Client: The target is superoxide dismutase from Pantoea, possibly just one domain of it: MKFLVLLTPVAGRDPAEFRPYAVAEMQAVWNDYKAGALREIYFSPSPLIVSVIYETSARDELETLVARLPMVEADLLSVQIVEMGPMHSFEVLFAPTAA

The starting nanobody, numbered sequentially along its chain, is: QVQLVESGGGLVQAGGSLRLSCAVSGRTSNVLVMGWFRQAPGKEREFVATILVLKNRLLYADSVKGRFTISRDTAKNMVFLQMNSLKIEDTALYYCAVSRTYRANRFLLPSEYDYWGQGTQVTVSS

Structure prediction before any mutation:
Amino acid sequence: MKFLVLLTPVAGRDPAEFRPYAVAEMQAVWNDYKAGALREIYFSPSPLIVSVIYETSARDELETLVARLPMVEADLLSVQIVEMGPMHSFEVLFAPTAA
Amino acid sequence: QVQLVESGGGLVQAGGSLRLSCAVSGRTSNVLVMGWFRQAPGKEREFVATILVLKNRLLYADSVKGRFTISRDTAKNMVFLQMNSLKIEDTALYYCAVSRTYRANRFLLPSEYDYWGQGTQVTVSS
Repeated sequence: MKFLVLLTPVAGRDPAEFRPYAVAEMQAVWNDYKAGALREIYFSPSPLIVSVIYETSARDELETLVARLPMVEADLLSVQIVEMGPMHSFEVLFAPTAA
Repeated sequence: QVQLVESGGGLVQAGGSLRLSCAVSGRTSNVLVMGWFRQAPGKEREFVATILVLKNRLLYADSVKGRFTISRDTAKNMVFLQMNSLKIEDTALYYCAVSRTYRANRFLLPSEYDYWGQGTQVTVSS
């Protein structure tokens, strides 16, 4: 199963609160990447969003991986999870032309 | 995208029990917070109980703690509220609600929930 996870700073948090977690957060991301569950990670500066692509065997595995991220555990990040599937609309490119 | 249908409300004598059910359908895989709220006539909608998926925690309003239990059946996409030792003050329209976003310390607020059911009436008589 493939998931998009959106991580955004909790409003009103001082940026300095994040700094003690930076190494632990990146280590957790690296470990999950090496294990094959975390596939891609991207930073958007405005609005500030970290976008993560996970692939796991089940939703429960995904929840475990996200819940143990140090900044999620510390309630510094808001989390949104979006399950993704194949882009079925590509089929229109291979269907007979309507006429 | 997410539809909620509550059931199990009714008339019950004080001291009795009811079990409320909430059938959750649609894009349920995106849900991170599941809760129950209630609204008595002339009052604001108030928090009752919530399930925080990412924290694996159950939270309750002080007024229902020890009497109510929130639970879910993940396979059936059901959320439940077991209400025991019911009091007249528990009389209200009970709503199930879900959020796709987890924000710490925000799940007590009705405004943080994306989708709501239509409610089921619980009436406690003496």

Consultant: Every structure and outcome here comes from a prediction model, and none rests on a binding measurement.

Client: The first step is S29N/R103L. What happens?

Consultant: Predicted binding is weaker. In the starting binder, S29 in CDR1 hydrogen-bonds to the target's E83 and, through its backbone, to R59. R103 in CDR3 only grazes the target's S78. The variant cannot be placed reliably, so its contacts are unknown and either edit could be responsible. We keep the starting sequence as the working design.

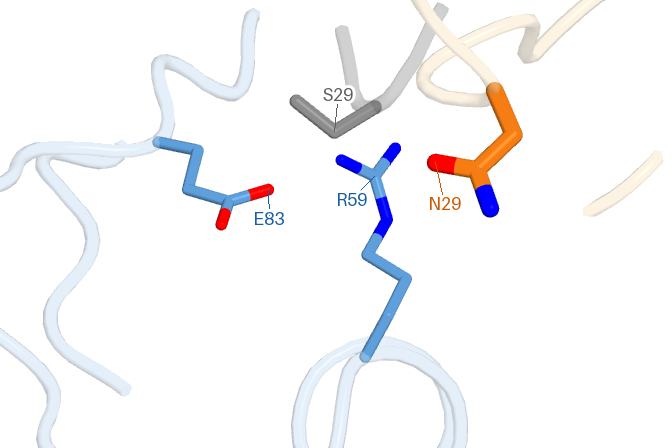
S29N near the target's R59 and E83, with the old side chain gray, the new one orange and target residues blue. In every panel, a dashed line is a polar contact in that particular model; a bond that most other predictions lack is treated as absent in the text.

Client: What about L32H/T101E?

Consultant: The modelled interface deteriorates, with no dependable binding position. L32 in CDR1 rests against V79 and I81 on a target strand, while T101 in CDR3 just brushes V79 and Q80. A polar histidine may suit that hydrophobic patch poorly, though the new glutamate could also contribute. Neither edit stays.

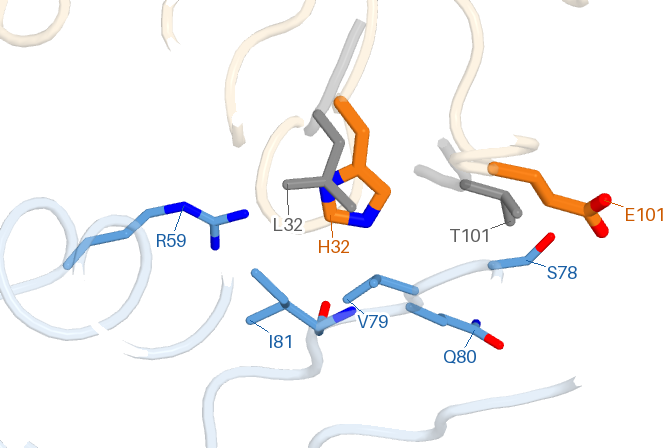
L32H/T101E with the target's R59 and S78 through I81.

Client: And A104K by itself?

Consultant: Predicted affinity is about the same. Lysine keeps this CDR3 position's contact with the target's D75 and adds a salt bridge to it, and the binder's R72 pairs with the target's E63. Meanwhile, the binder's S29 and N30 trade hydrogen bonds to E83 for bonds to the I81 backbone, and L32 loses I81. Gains and losses may cancel, and A104 remains.

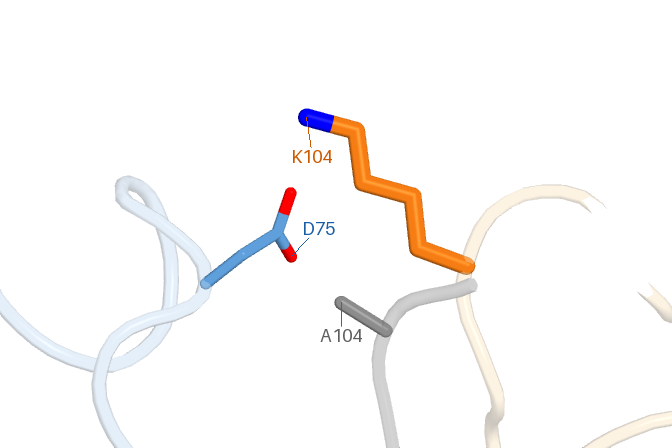
A104K beside the target's D75.

Client: How does N30T/M34L fare?

Consultant: It is predicted to bind more tightly. In CDR1, N30 hydrogen-bonds to the backbone of the target's E83, whereas threonine lies against I81 and V82, which may suit its methyl group. Position 34 has no steady target contact as methionine or leucine, so any effect there is probably indirect. The credit cannot be divided, and both edits enter the working design.

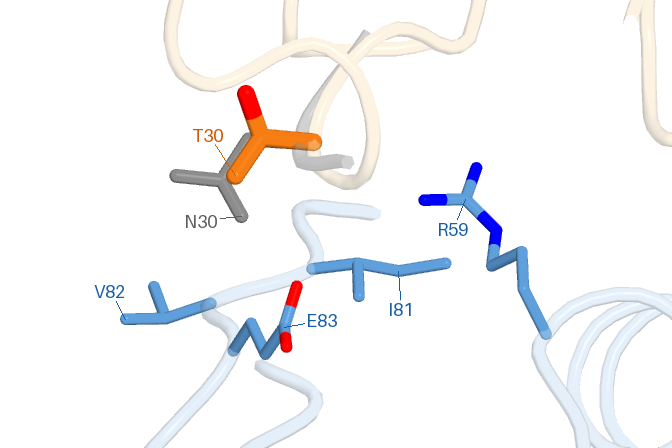
N30T with the target's R59, I81, V82 and E83.

Client: What does S29D/L54I do?

Consultant: Predicted affinity falls sharply, and no trustworthy complex emerges. L54 in CDR2 nestles among the target's E63, V66 and A67, on a helix, and V79, on a strand. Isoleucine is similarly hydrophobic but branches closer to the backbone, so it may fit differently. Aspartate at 29 also puts negative charge where serine bonds to the target's acidic E83. We drop both.

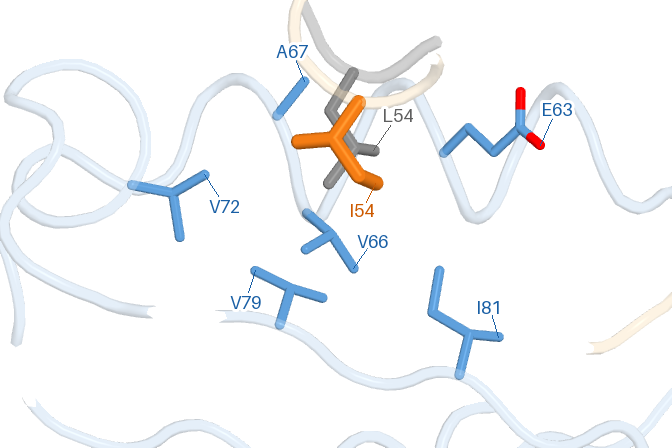
L54I among the target's E63, V66, A67, V72, V79 and I81.

Client: What comes of K55G?

Consultant: The modelled interface improves greatly. K55 in CDR2 forms a salt bridge with the target's D75 and a hydrogen bond to the E73 backbone, while glycine merely skims A67. Other contacts shift too: the binder's L32 and T101 engage Q80, and Y102 reaches V72, while S29 lets go of E83, V31 of R59 and V53 largely of E63.

Removing the long side chain, or freeing the backbone, may let the loops settle better against the target, which would be worth more than the salt bridge. K55G joins the working design.

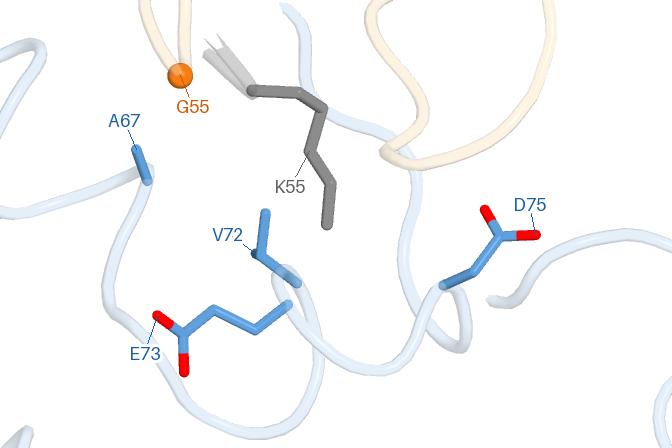
K55G with the target's A67, V72, E73 and D75.

Client: Where does L54E/N105D take us?

Consultant: To much weaker predicted binding, with the binder's placement uncertain. Glutamate replaces the leucine in the largely hydrophobic hollow beside the target's E63. In CDR3, N105 only skirts the target's D75, but aspartate there adds another acid near an acid. Repulsion is plausible at both sites, and neither edit is retained.

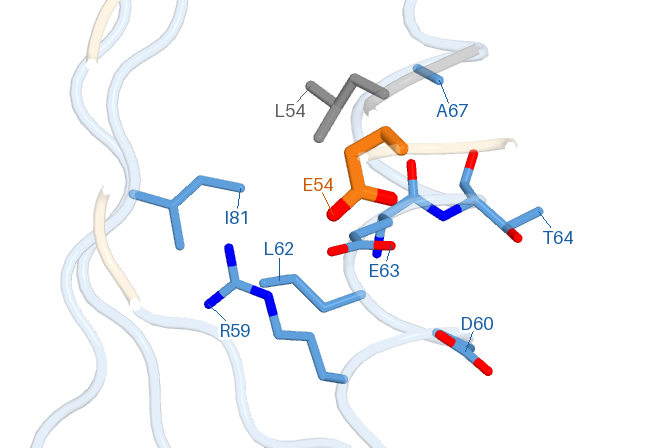
L54E overlaid on the working design's pose, near the target's R59, E63, A67 and I81.

Client: What is the effect of L32Y alone?

Consultant: It is predicted to destabilize the complex severely. The binder's L32 now lies across the target's V79, Q80 and I81, and with tyrosine the model finds no convincing arrangement. The ring may be too large or rigid there. Together with the histidine variant, this suggests a preference for a compact aliphatic side chain, so leucine stays.

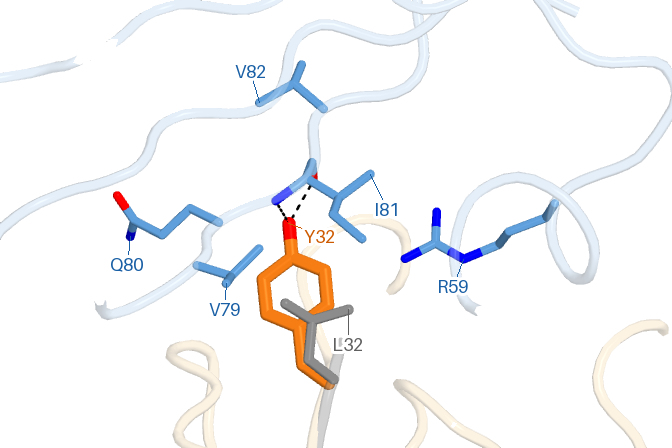
L32Y against the target's R59 and V79 through V82.

Client: How about V53F/L54S?

Consultant: Predicted affinity drops steeply. In CDR2, V53 hardly reaches the target's E63, while phenylalanine leans on both E63 and A67. Serine at 54 hydrogen-bonds to E63 but gives up leucine's contacts with V66, A67 and V79. The binder's L32 also loses V79, T101 its bond to Q80, and A104 its close fit against D75. New contacts on the helix apparently cannot make up for these losses, so we discard the pair.

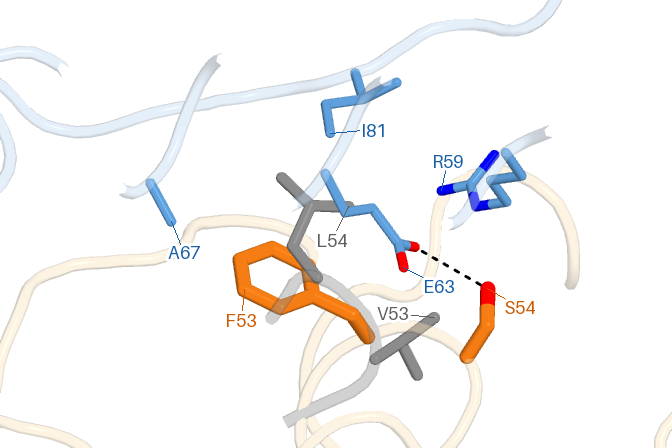
V53F/L54S near the target's R59, E63, A67 and I81, with the earlier binder overlaid on the new pose.

Client: And L54R/Y102R?

Consultant: The modelled interface deteriorates badly, leaving no reliable geometry to inspect. Y102 in CDR3 sets its ring against the target's V72 and V79 and bonds backbone to backbone with V79, which L54 also touches. Burying charged arginines on this nonpolar surface is probably costly, even with acidic residues nearby. The working design stands.

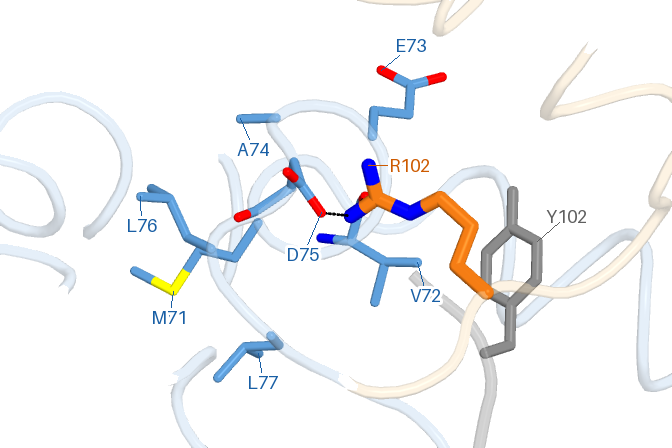
Y102R beside the target's M71 through L77.

Client: What happens with Y102G?

Consultant: The binder is predicted to bind far more weakly, and the model cannot settle on its position. Glycine could in principle keep the backbone bond to the target's V79, but it has no ring to cover V72 and V79, and it makes the loop more flexible. This single edit shows that the side chain matters to the prediction. We keep Y102.

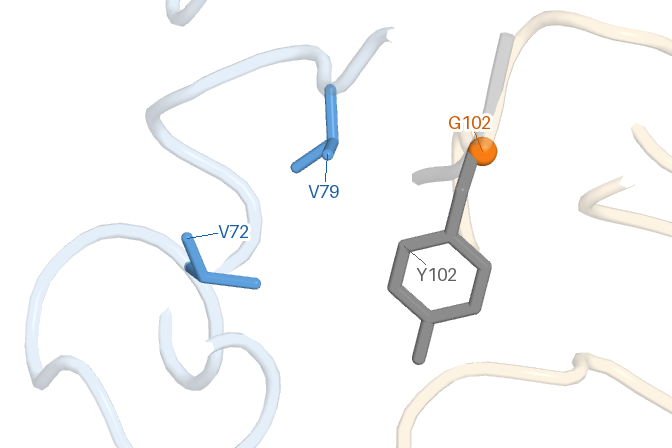
Y102G with the target's V72 and V79.

Client: What does R100E/A104P give?

Consultant: Predicted binding weakens. Position 100 in CDR3 stays at the fringe of the target's V79 and Q80 with either charge. Proline at 104 touches the target's V10, D75 and L77, but loses alanine's backbone hydrogen bond to D75, as fits a residue with no amide hydrogen.

Elsewhere, the binder's V53 regains E63 and Y102 bonds to D75, while L54 loses A67, Y102 loses V72 and R103 loses V10. Proline may be reshaping the loop, though it is not tested alone. Neither edit is carried forward.

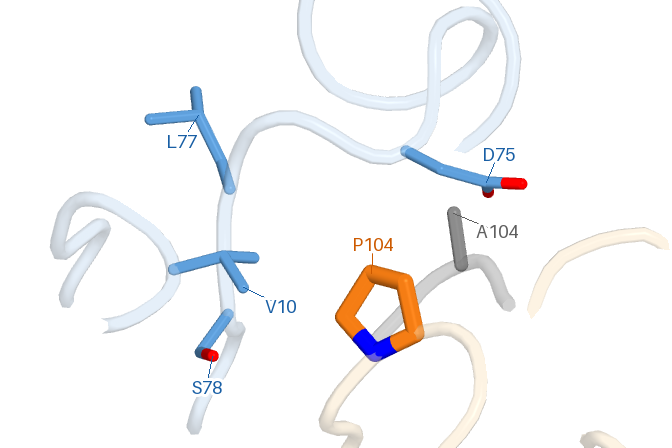
A104P near the target's V10, D75, L77 and S78, with the earlier binder overlaid on the new pose.

Client: How does Y102L/A104R do?

Consultant: It is predicted to destabilize the complex greatly, and the resulting placement is unreliable. Leucine is hydrophobic but may not cover the target's V72 and V79 as tyrosine does. Arginine could crowd alanine's spot beside D75, although lysine is tolerated there in the starting design. That makes the missing ring the likelier cause, without proving it. We keep neither.

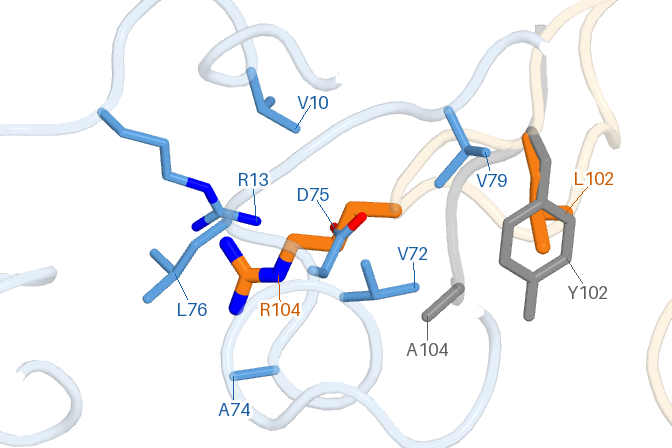
Y102L/A104R overlaid on the working design's pose, near the target's V10, R13, V72, D75 and V79.

Client: And S29Q/R100E?

Consultant: Predicted affinity is essentially unchanged. Glutamine at 29 keeps the bond to the target's R59, which uses the binder's backbone. E100 remains peripheral to V79 and Q80, and the binder's T101 loses its hydrogen bond to Q80. Since R100E seems tolerated here, proline becomes the stronger suspect in R100E/A104P. The working design stays as it is.

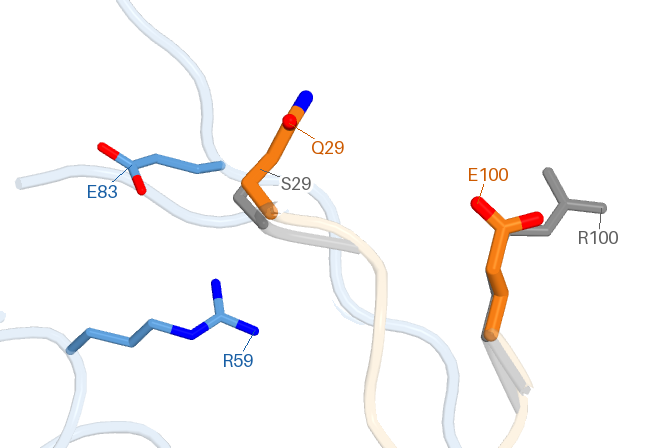
S29Q/R100E, with the target's R59 and E83 drawn.

Client: What about L32P/L54W?

Consultant: Predicted binding is far weaker, with no credible docked arrangement. Both leucines that meet the target's V79 are replaced at once. Proline constrains the CDR1 backbone and offers less reach toward Q80 and I81, while tryptophan may overfill the space by V66 and A67. Hydrophobicity alone appears insufficient, and both leucines remain.

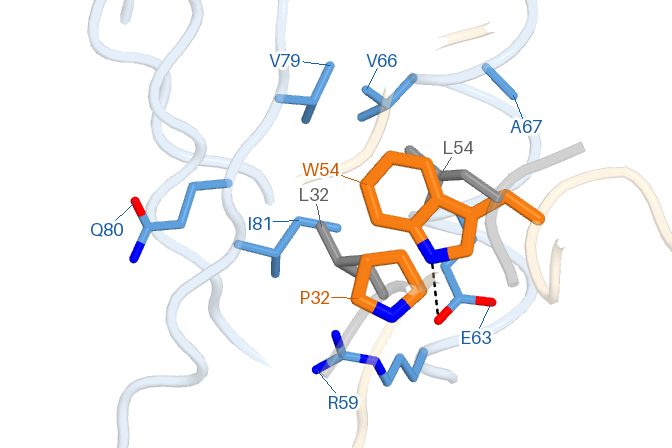
L32P/L54W with the target's R59, E63, V66, A67 and V79 through I81.

Client: What does R103Y do on its own?

Consultant: Predicted affinity falls a long way, and the binder has no well-defined position. R103, marginal at the start, now lies along the target's V10 and S78 and forms a salt bridge with D75, despite the nearby positive charge of R13. Tyrosine removes that like-charge pairing, but also the salt bridge and the flexible reach, which probably matter more. Arginine stays.

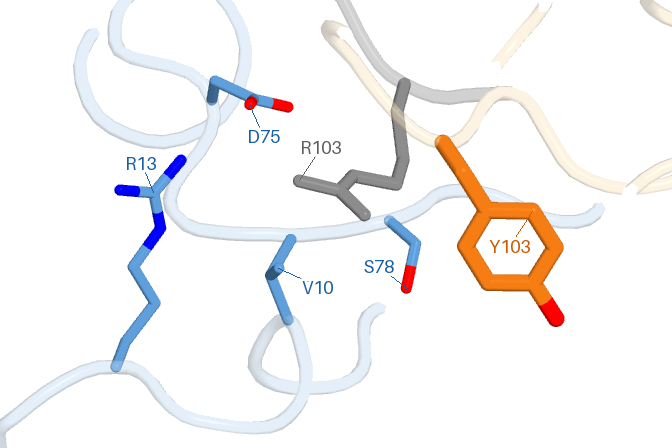
R103Y overlaid on the working design's pose, with the target's V10, R13, D75 and S78.

Client: How does T30S/R100L turn out?

Consultant: The modelled interface improves. By now the binder's T30 makes only glancing contact with the target's I81, whereas serine hydrogen-bonds to that residue's backbone. Leucine at 100 stays as peripheral to V79 and Q80 as arginine, so contacts reveal little about its role. The new bond may help, but neither edit is isolated. Both go into the working design.

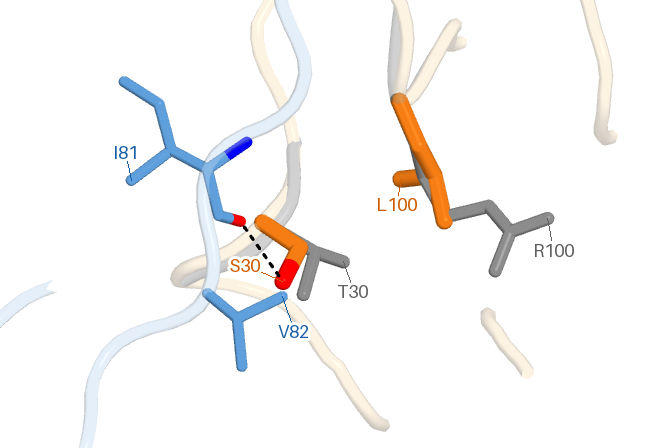
T30S/R100L, with the target's I81 and V82 drawn.

Client: And L100F/Y102W?

Consultant: This variant is predicted to bind more weakly. Tryptophan preserves tyrosine's contacts with the target's V72 and V79, including the backbone bond, and F100 remains at the edge. The binder's R103 loses contact with S78. The larger rings may nudge CDR3, but the contacts do not fully explain the decline. We drop both.

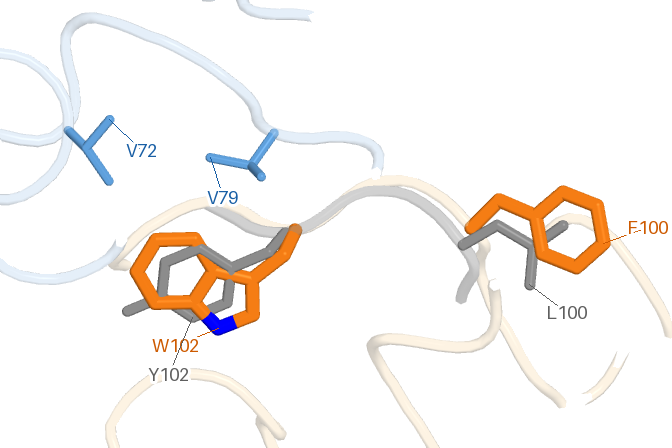
L100F/Y102W with the target's V72 and V79.

Client: What is the result of S30A?

Consultant: Predicted binding holds about level. Alanine loses the hydrogen bond to the target's I81 backbone and only brushes that residue. The bond therefore seems dispensable, and the gain from T30S/R100L may owe more to a smaller residue at 30 or to L100. Serine stays.

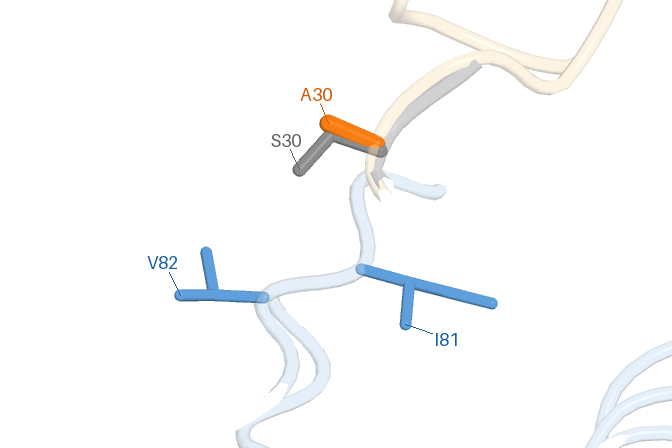
S30A beside the target's I81 and V82.

Client: Which design is best overall?

Consultant: The one carrying N30S/M34L/K55G/R100L relative to the start. Its predicted binding is much stronger, and its interface is modelled with confidence. The sequence is: QVQLVESGGGLVQAGGSLRLSCAVSGRTSSVLVLGWFRQAPGKEREFVATILVLGNRLLYADSVKGRFTISRDTAKNMVFLQMNSLKIEDTALYYCAVSLTYRANRFLLPSEYDYWGQGTQVTVSS

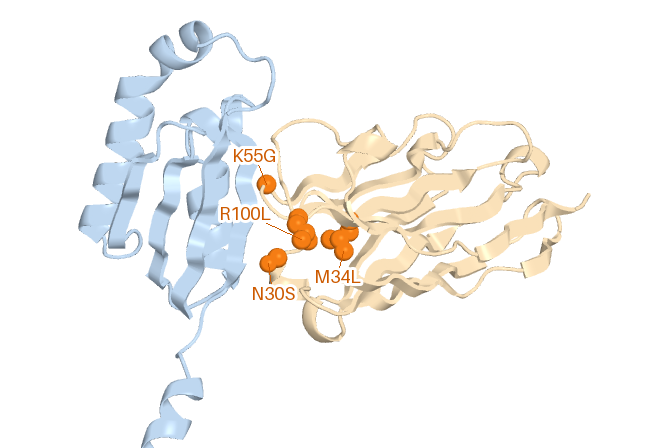
The final complex, with the target pale blue, the binder pale orange and side chains that differ from the start as orange spheres.

Client: So what does this target want from a binder?

Consultant: The predictions favor well-fitted nonpolar side chains around the target's V79. The binder's L32 covers V79 through I81, L54 sits between E63 and V79, and Y102 covers V72 and V79 while bonding to the V79 backbone. Single edits support leucine at 32 and tyrosine at 102. Every replacement of L54 also fares badly, though always alongside another edit.

Around this core, the predictions favor arginine at 103 to pair with the target's D75, and a residue such as alanine at 104 whose backbone can bond to it. The binder's T101 bonds to Q80 and the S29 backbone to R59, although the T101 bond appears expendable. Glycine is preferred over lysine at 55, serine or alanine suits 30, and 100 seems fairly permissive.

They argue against bulky rings at 32, stripping the ring from 102 and tyrosine at 103. Less directly, they argue against polar, charged or differently shaped residues at 54 and proline at 104. An extra salt bridge or hydrogen bond is no guarantee of stronger predicted binding, and seems to matter less than how the loops fit together on the target.